User: The target is the CBM20 domain of Arabidopsis thaliana 4-alpha-glucanotransferase DPE2: SDQDDSVVVQFKICCPDIGEGTSVYVLGTPEKLGNWKVENGLRLNYVDDSIWEADCLIPKADFPIKYRYCKVQKEDSIGFESGGNRELSLHSIGSKQEYIVMSDGLFRAMPWRG

The starting antibody Fv, with heavy (H:) and light (L:) chains each numbered sequentially, is: VH: QVQLQESGPGLVKPSETLSLTCTVSGFSLRVAWLHWVRQAPGKGLEWLGVIRPGDRTTYNTPFTSRLTISVDTSKNQFSLKLSSVTAADTAVYYCARSIQGAIPHWGQGTLVTVSS VL: EIVLTQSPDFQSVTPKEKVTITCRASQSVLSELHWYQQKPDQSPKLLIKHAYTLVSGIPSRFSGSGSGTDFTLTINSLEAEDAATYYCQQLRGYRLTFGQGTKLEIK

A model of the two together, with the target as the first chain:
């Protein structure tokens, strides 16, 4: 059924030093992550302690997925995290694996010189 | 279309347990943030708690000893049980679904009266 | 616990006037503050999400602004149908709170 064809993915990121008018999105390859377009992307909830998160139901057919975290301001400024795309593949997931937590650590800021 | 509907007894005796069920449709409980909120007559909105199925349940602090929120995904339902009720628990009870921190979806509400 | 304090508690307003309702949070909630309208015997209705984003279907006379601890809901030209109680709400740390409410009446 269509229910059995999807995985719940929880995206979780620590984004310290975020301005009060700024929010965090996940953008990526599947339609559920906006196909890289912020207007269709997944806005996260601010939880506490600089943690942002949201659940997303993603069809198994859309895997492997690539995604990145992005800062968004009221005036539509966009600041992607640095580094390469994050990835999630479904390695031989048994019929019971329907909920995946992506605890992605820190928002990757621009590299420092030094 | 998203729908939430509360059901349960409208009258509960003091010291007993208030038990309500919310039946939902139009969204997946697998990605849901599900809340109970109440409103005493003539008063403001009071949040009771939230459940994220498969993850966690968080209760408003005054209710932690008396409140249980649970979900039954096979029935598309989630429930509230509030033990040891008094007249102060008389209120309209709403079930609700939040999305990204806001609550766009509310049940119609059901009045529960605690009276001997 | 994050306390949301609204001002005023009550306001009687002439149609076509501009109405401003404020919500002050005891701790920063960034832009994660939301506004609701509730008419008698009805469920709350979401008007504004994330401080300033107007929900689809809500009249453009409603707007929101602010961030951090100080937030404002504005009704630019009050209509008779806007008589209602208004609430702000936040959900930081899995703990949701509402403001105490602001009741608007039409003179």
């Amino acid at each position: 059924s269509d229910q059995d064809d999807s995985v719940v993915v929880q995206f979780k990121i620590c984004c310290p030093d975020i301005g009060e008018g700024t929010s965090v999105y996940v953008l990526g390859t599947p339609e559920k992550l906006g196909n890289w377009k912020v207007e269709n992307g997944l806005r996260l909830n601010y939880v506490d302690d600089s943690i942002w998160e949201a659940d997303c139901l993603i069809p198994k057919a859309d895997f492997p997925i690539k995604y990145r975290y992005c800062k968004v301001q009221k005036e539509d400024s966009i600041g992607f995290e640095s580094g390469g795309n994050r990835e999630l593949s479904l390695h031989s997931i048994g019929s019971k694996q329907e909920y995946i937590v992506m605890s992605d650590g820190l928002f990757r800021a621009m590299p420092w010189r030094g | 279309q998203v729908q939430l509907q509360e059901s349960g007894p409208g009258l509960v005796k003091p010291s007993e347990t208030l038990s309500l069920t919310c039946t939902v449709s139009g969204f997946s409980l697998r990605v849901a943030w599900l809340h109970w909120v109440r409103q005493a007559p003539g008063k403001g909105l009071e949040w009771l708690g939230v459940i994220r199925p498969g993850d966690r349940t968080t209760y408003n602090t005054p209710f932690t000893s008396r409140l249980t929120i649970s979900v039954d995904t096979s029935k598309n339902q989630f429930s509230l049980k509030l033990s040891s009720v008094t007249a102060a628990d008389t209120a309209v009870y709403y079930c609700a679904r939040s999305i990204q921190g806001a609550i766009p979806h509310w049940g119609q509400g059901t009045l529960v009266t605690v009276s001997s | 616990e994050i306390v949301l304090t609204q001002s005023p508690d009550f306001q009687s307003v002439t149609p076509k006037e501009k109405v401003t309702i404020t919500c002050r949070a005891s701790q920063s909630v960034l832009s994660e503050l939301h506004w609701y309208q509730q008419k008698p015997d009805q469920s709350p209705k979401l008007l504004i999400k994330h401080a300033y984003t107007l929900v689809s279907g809500i009249p453009s006379r409603f707007s929101g602004s602010g961030s951090g601890t100080d937030f404002t809901l504005t009704i630019n030209s009050l209509e008779a149908e806007d008589a209602a109680t208004y609430y702000c709400q936040q959900l930081r740390g899995y703990r949701l709170t509402f403001g105490q409410g602001t009741k608007l009446e039409i003179k």

Expert: All structures and binding outcomes here are computed predictions, with no measurements behind them.

User: After L:V29K, does the antibody bind the target more or less avidly?

Expert: Less avidly, the prediction suggests. Neither valine nor lysine at this CDR-L1 position keeps steady contact with the target. However, neighbouring L:Leu30 loses its packing against target Glu20 and Trp52, and L:Ser31 loses a backbone hydrogen bond to Glu20. The valine may hold the loop in shape, and it stays.

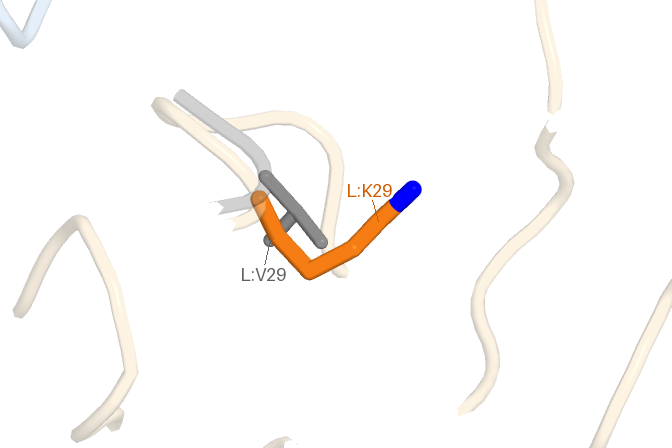
L:V29K, with the old side chain gray and the new one orange; target residues, otherwise blue, are too distant to appear. Throughout, dashed lines are the polar contacts of just the one model drawn; a bond that most other predictions lack is treated as absent in the text.

User: What does H:G101N do to binding?

Expert: It leaves predicted binding about unchanged. In CDR-H3, the glycine backbone hydrogen-bonds to target Asn45. Asparagine instead rests against Asn45 and bonds to the backbone of target Tyr46, apparently an even trade.

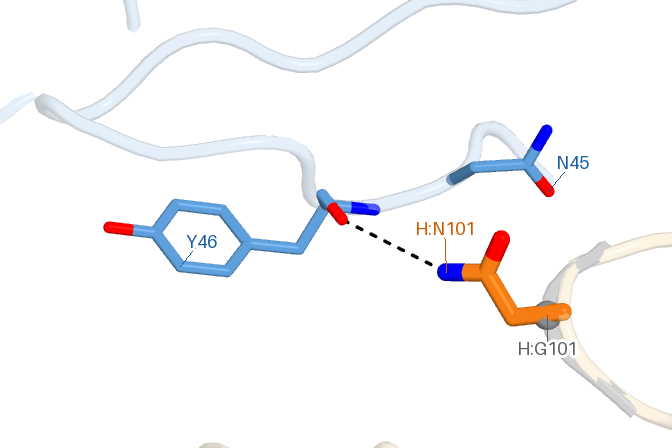
H:G101N beside target Asn45 and Tyr46.

User: Does H:R30Y disrupt association with the target?

Expert: Yes, modelled association weakens. In CDR-H1, H:Arg30 lies against target Val8 and hydrogen-bonds to the backbones of Gln3, Ser6 and Glu98. Tyrosine touches Val8 and Gln97 but makes none of those bonds, and H:Val31 loses contact with target Leu57. The bulky ring may fit this spot poorly.

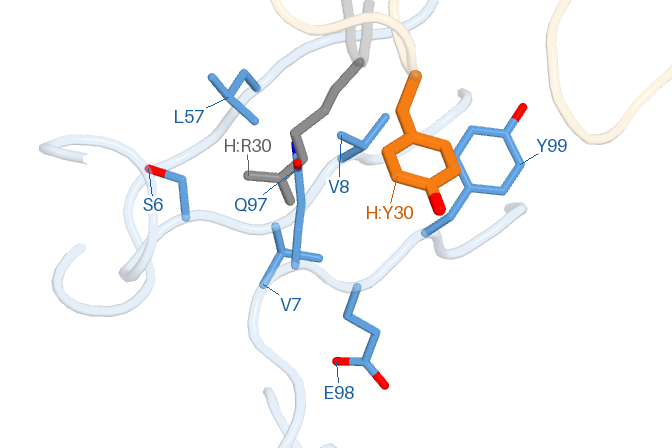
H:R30Y among target Ser6, Val8, Leu57, Gln97 and Glu98.

User: Is the L:S28K + L:E32I + L:R92M mutant worse at binding than the best design so far?

Expert: Yes, it is predicted to be far worse. The original residues hydrogen-bond to target Glu20 (L:Ser28) and form salt bridges with target Arg43 (L:Glu32) and Asp48 (L:Arg92). The mutant cannot be placed reliably, so its contacts are unknown. Losing charge pairs in CDR-L1 and CDR-L3 is a plausible cause, but no single replacement can be blamed.

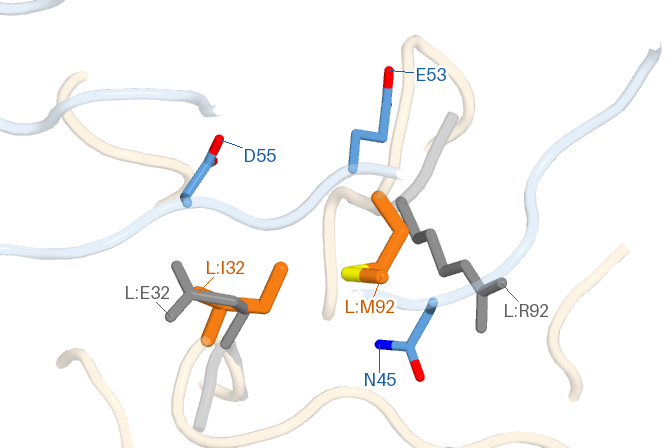
L:R92M and L:E32I near target Asn45, Glu53 and Asp55, with the old binder laid onto the new pose.

User: Would H:R30L hurt how the antibody sticks?

Expert: No, little effect is expected. Leucine keeps the contact with target Val8 while giving up arginine's hydrogen bonds. Those bonds therefore seem dispensable, which points to shape as tyrosine's problem. The starting design remains the best so far.

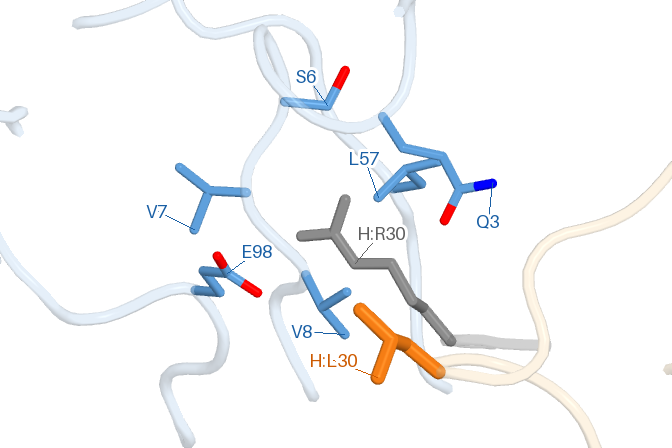
H:R30L with target Gln3, Ser6, Val8, Leu57 and Glu98.

User: Does the antibody bind better with L:L30K?

Expert: Yes, it is predicted to bind better. In CDR-L1, leucine lies against target Glu20, Tyr46 and Trp52, and lysine keeps the first two contacts. Its long stem and polar tip may better suit a site that is both aromatic and acidic. Elsewhere, H:Arg56 takes over from H:Arg52 in a salt bridge with target Asp55. This replacement is carried forward.

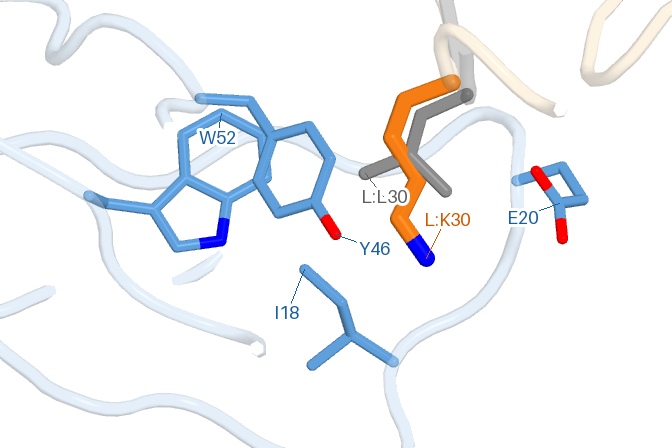
L:L30K beside target Ile18, Glu20, Tyr46 and Trp52.

User: After H:W33R, is binding more or less avid?

Expert: Apparently neither, going by the prediction. The CDR-H1 tryptophan only grazes target Asn45 and Asp55, whereas arginine forms salt bridges with Glu53 and Asp55. But H:Arg52 loses its own bridge to Glu53, so one arginine may simply stand in for another. The mutant is not kept.

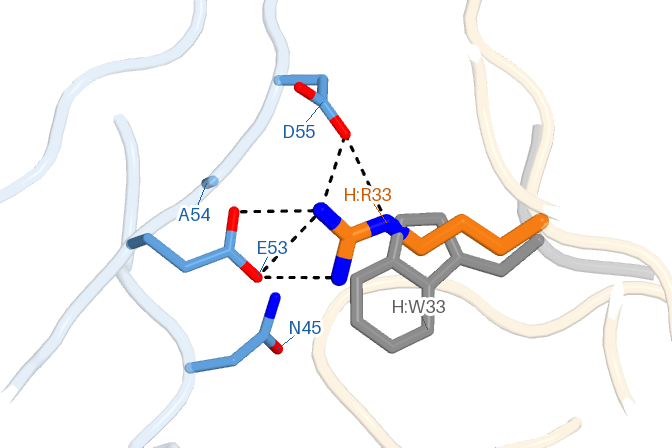
H:W33R facing target Asn45, Glu53, Ala54 and Asp55.

User: Explain what H:R56L does to binding.

Expert: It severely impairs predicted binding. In CDR-H2, H:Arg56 pairs with target Asp55 and hydrogen-bonds to target Tyr99. A leucine side chain can do neither, and may be unwelcome beside an acidic patch, though the mutant's pose is too uncertain to confirm this.

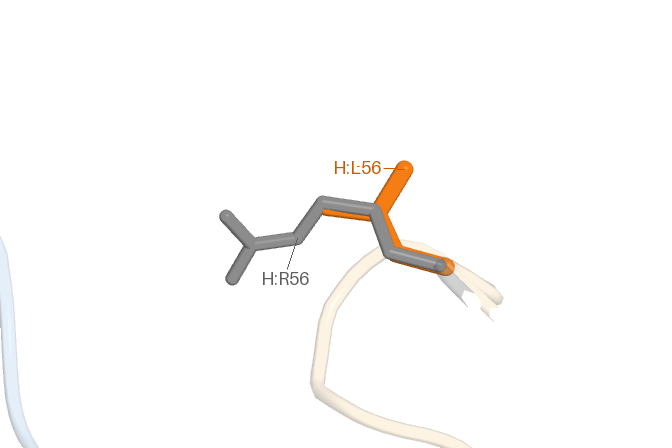
H:R56L, with the old binder laid onto the new pose and no target residue near enough to draw.

User: Does H:A32S + L:K30L + L:G93N disrupt association?

Expert: Yes, computed association is much weaker. Neither residue at H:32 steadily touches the target. L:Asn93 keeps glycine's backbone bond from CDR-L3 to target Val47 and adds contact with Asp48. L:Leu30 trades target Glu20 for Trp52, and the H:Arg56 salt bridge disappears. Undoing the helpful lysine probably contributes, but the three effects cannot be separated.

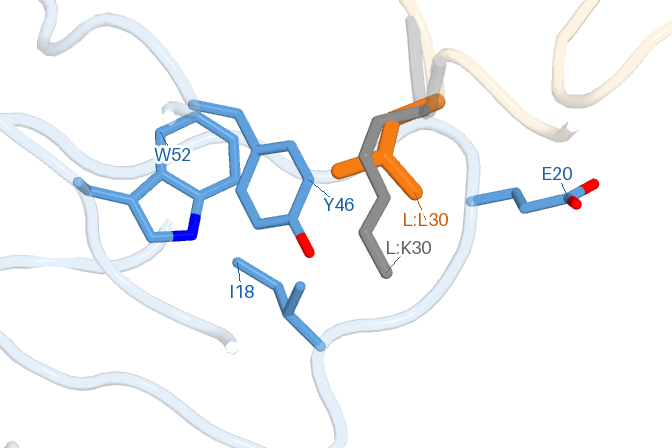
L:K30L with target Ile18, Glu20, Tyr46 and Trp52.

User: Is the H:G101F mutant worse at binding than the best design so far?

Expert: No, they are predicted to be comparable. Glycine now only brushes target Asn45, while phenylalanine lies against Asn45 and Val47. There seems to be room for a ring but no net reward, so glycine stays. H:Arg56 also loses its bridge to target Asp55 here, so that bridge alone is unlikely to explain the H:R56L result.

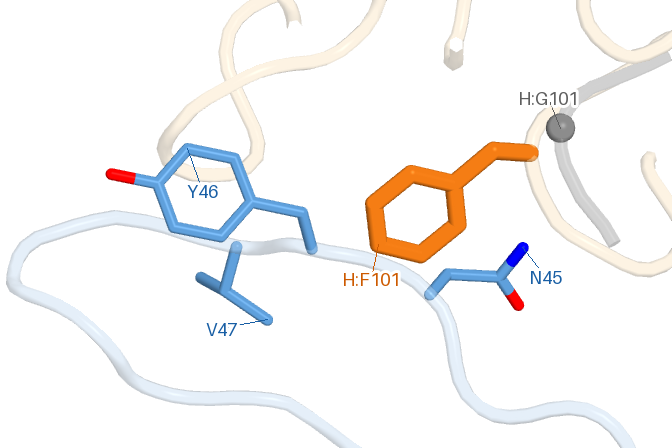
H:G101F beside target Asn45, Tyr46 and Val47.

User: Would H:I99E + H:Q100E + L:K30L hurt how the antibody sticks?

Expert: Yes, it is predicted to hurt. In CDR-H3, H:99 has no lasting target contact either way, while H:Glu100 still touches target Arg43 but loses glutamine's hydrogen bond to its backbone. L:Leu30 again swaps target Glu20 for Trp52. Extra negative charge may suit this acidic surface poorly, but the return to leucine could also account for the loss.

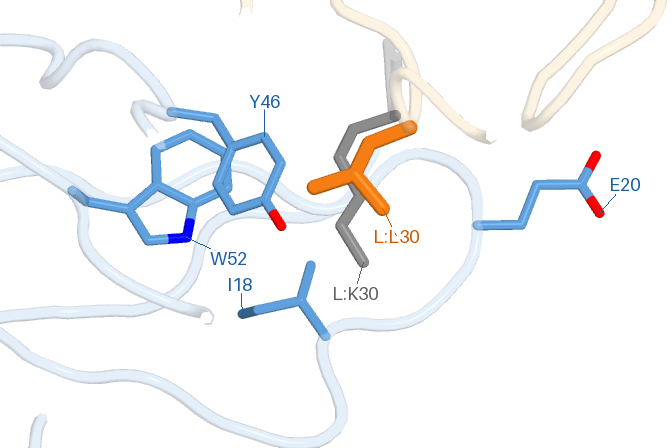
L:K30L among target Ile18, Glu20, Tyr46 and Trp52.

User: Does the antibody bind better with H:P53R?

Expert: Yes, slightly better in the prediction. The CDR-H2 proline simply rests against target Asp55. Arginine keeps that contact, adds a salt bridge to it and reaches target Tyr99. H:Arg52 and H:Arg56 lose their salt bridges, which may be why the gain is small. It joins L:L30K in the best design so far.

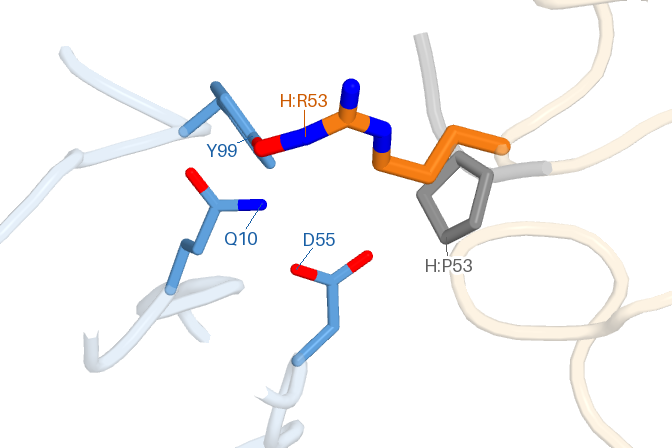
H:P53R with target Gln10, Asp55 and Tyr99.

User: After H:R53H, does it bind more or less avidly?

Expert: Less avidly, as modelled. Histidine keeps none of arginine's contacts with target Asp55 and Tyr99, perhaps because its shorter, mostly uncharged ring cannot engage them. H:Arg30 also shifts from target Gln3, Ser6 and Val8 to Asp2.

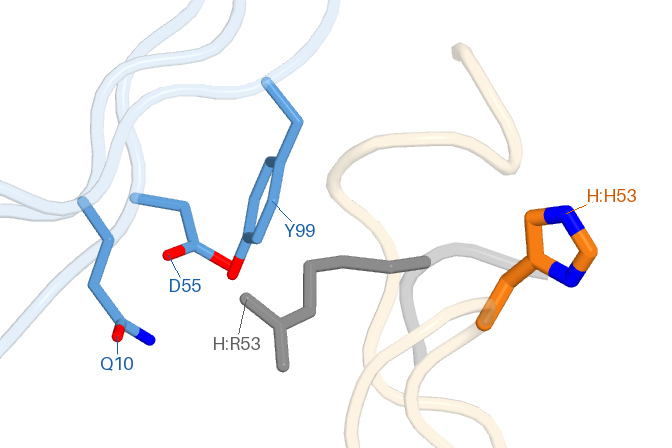
H:R53H near target Gln10, Asp55 and Tyr99.

User: What does L:K30Y do to binding?

Expert: It leaves expected binding much the same. Lysine now touches target Glu20, Tyr46 and Trp52, and tyrosine covers these plus Gly19. Positive charge therefore seems unnecessary here, and what both offer over leucine may be a polar tip. Lysine is retained.

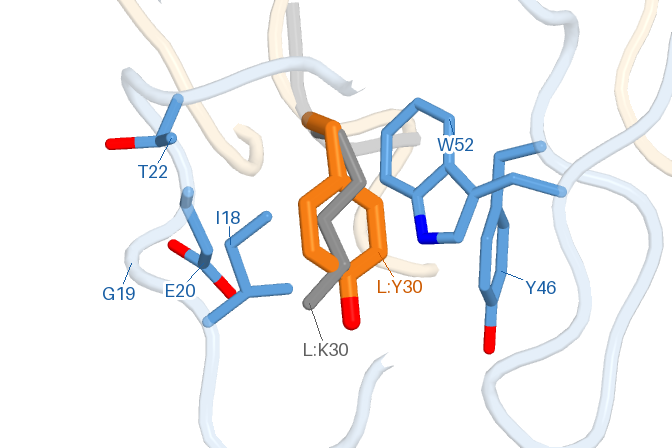
L:K30Y among target Gly19, Glu20, Tyr46 and Trp52.

User: Does H:R53N disrupt association?

Expert: No, predicted association is essentially unaffected. Asparagine replaces arginine's salt bridge and packing with a hydrogen bond to target Asp55, while H:Arg56 picks up contact with target Tyr99. Set beside histidine, this suggests that engaging Asp55 matters more than charge. The best design so far keeps arginine.

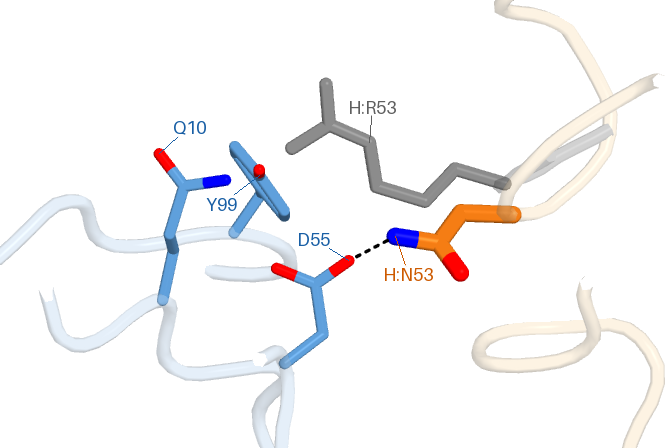
H:R53N beside target Gln10, Asp55 and Tyr99.

User: Is the L:S28R mutant worse at binding than the best design so far?

Expert: Yes, it is computed to be worse. Serine's hydrogen bond to target Glu20 becomes a salt bridge, but L:Lys30 loses contact with target Glu20 and Trp52, and H:Gln100 loses its bond to the target Arg43 backbone. The larger side chain may unsettle how CDR-L1 sits, costing more than the charge pair brings.

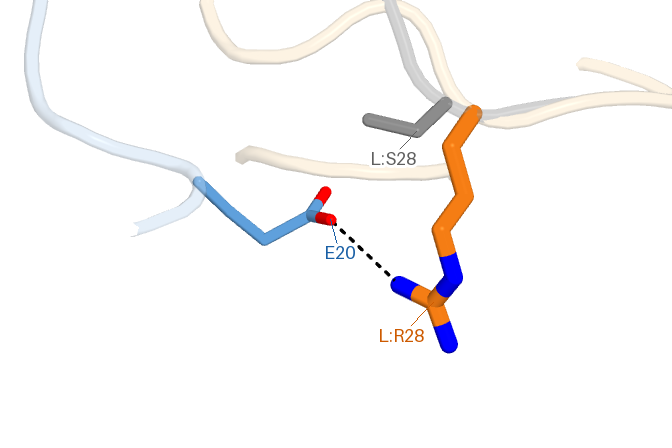
L:S28R next to target Glu20.

User: Would H:W33R + H:R53P + H:G54I hurt how the antibody sticks?

Expert: No, it is predicted to help slightly. H:Arg33 forms salt bridges with target Glu53 and Asp55, where tryptophan only skimmed Asn45. H:Pro53 gives up its predecessor's bridge but still touches target Asp55 and Tyr99. H:Ile54 also leans on Tyr99, where glycine had no stable contact. Charge pairing and nonpolar packing may be better shared this way, and all three replacements are carried forward.

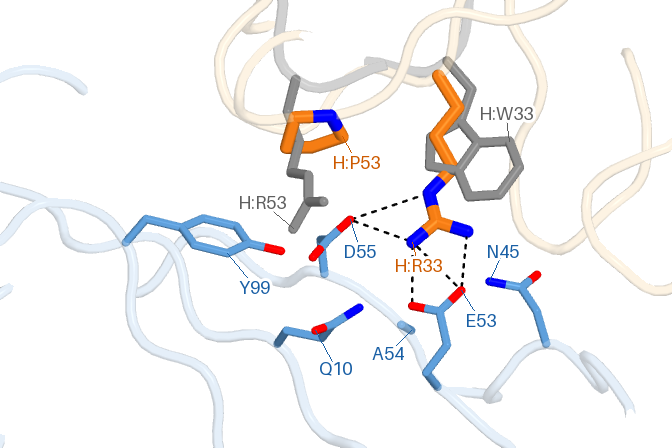
H:R53P and H:W33R with target Asn45, Glu53, Asp55 and Tyr99.

User: Does the antibody bind better with H:R33W?

Expert: No, predicted binding is about the same. Tryptophan hydrogen-bonds to target Asp55 in place of arginine's salt bridges, and H:Arg52 resumes pairing with target Glu53. Arginine stays, but it seems unnecessary for the previous gain. That hints at a role for H:Ile54, which is not tested alone.

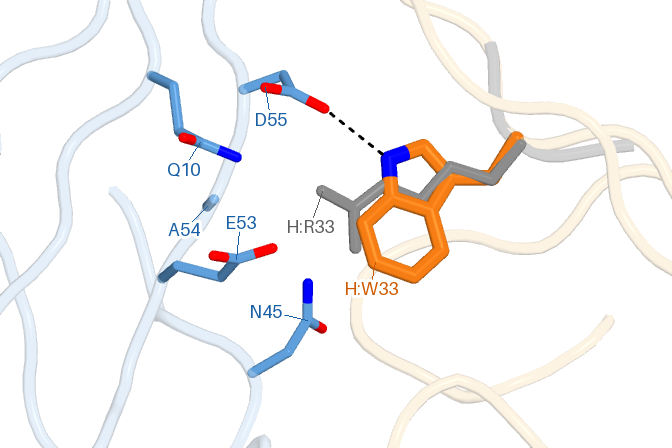
H:R33W facing target Asn45, Glu53, Ala54 and Asp55.

User: Which design is best overall?

Expert: The one carrying H:W33R + H:G54I + L:L30K, which has a confidently modelled interface and is predicted to bind far better than the start: VH: QVQLQESGPGLVKPSETLSLTCTVSGFSLRVARLHWVRQAPGKGLEWLGVIRPIDRTTYNTPFTSRLTISVDTSKNQFSLKLSSVTAADTAVYYCARSIQGAIPHWGQGTLVTVSS VL: EIVLTQSPDFQSVTPKEKVTITCRASQSVKSELHWYQQKPDQSPKLLIKHAYTLVSGIPSRFSGSGSGTDFTLTINSLEAEDAATYYCQQLRGYRLTFGQGTKLEIK

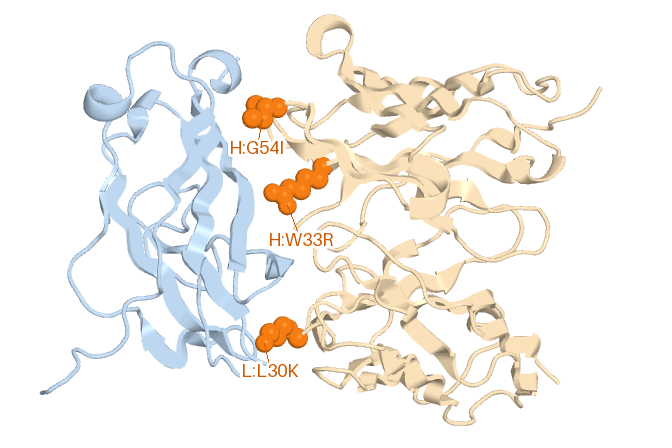
The final complex, with the target pale blue, the binder pale orange and the side chains that differ from the start as orange spheres.

User: What does this target want from a binder?

Expert: The predictions favor a heavy chain that meets target Glu53 and Asp55 with positive or hydrogen-bonding side chains. Arginine or tryptophan serves at H:33. At H:53, arginine or asparagine serves, as does proline alongside H:Ile54, whose nonpolar side chain lies against target Tyr99. Arginine is strongly preferred to leucine at H:56. Against target Val8, H:30 takes arginine or leucine, while H:101 tolerates glycine, asparagine or phenylalanine.

On the light chain, they favor lysine or tyrosine at L:30, by target Glu20 and Tyr46, supported by the small L:Ser28 and nonpolar L:Val29. The best design also keeps salt bridges from L:Glu32 to target Arg43 and from L:Arg92 to target Asp48, plus backbone bonds from L:Ser31 to target Glu20 and from L:Gly93 to target Val47, though their individual worth is untested.

They disfavor tyrosine at H:30, histidine at H:53, arginine at L:28, lysine at L:29 and, less certainly, added acids in CDR-H3. A new salt bridge often displaces existing contacts on this surface, so its predicted value depends on what its neighbours give up.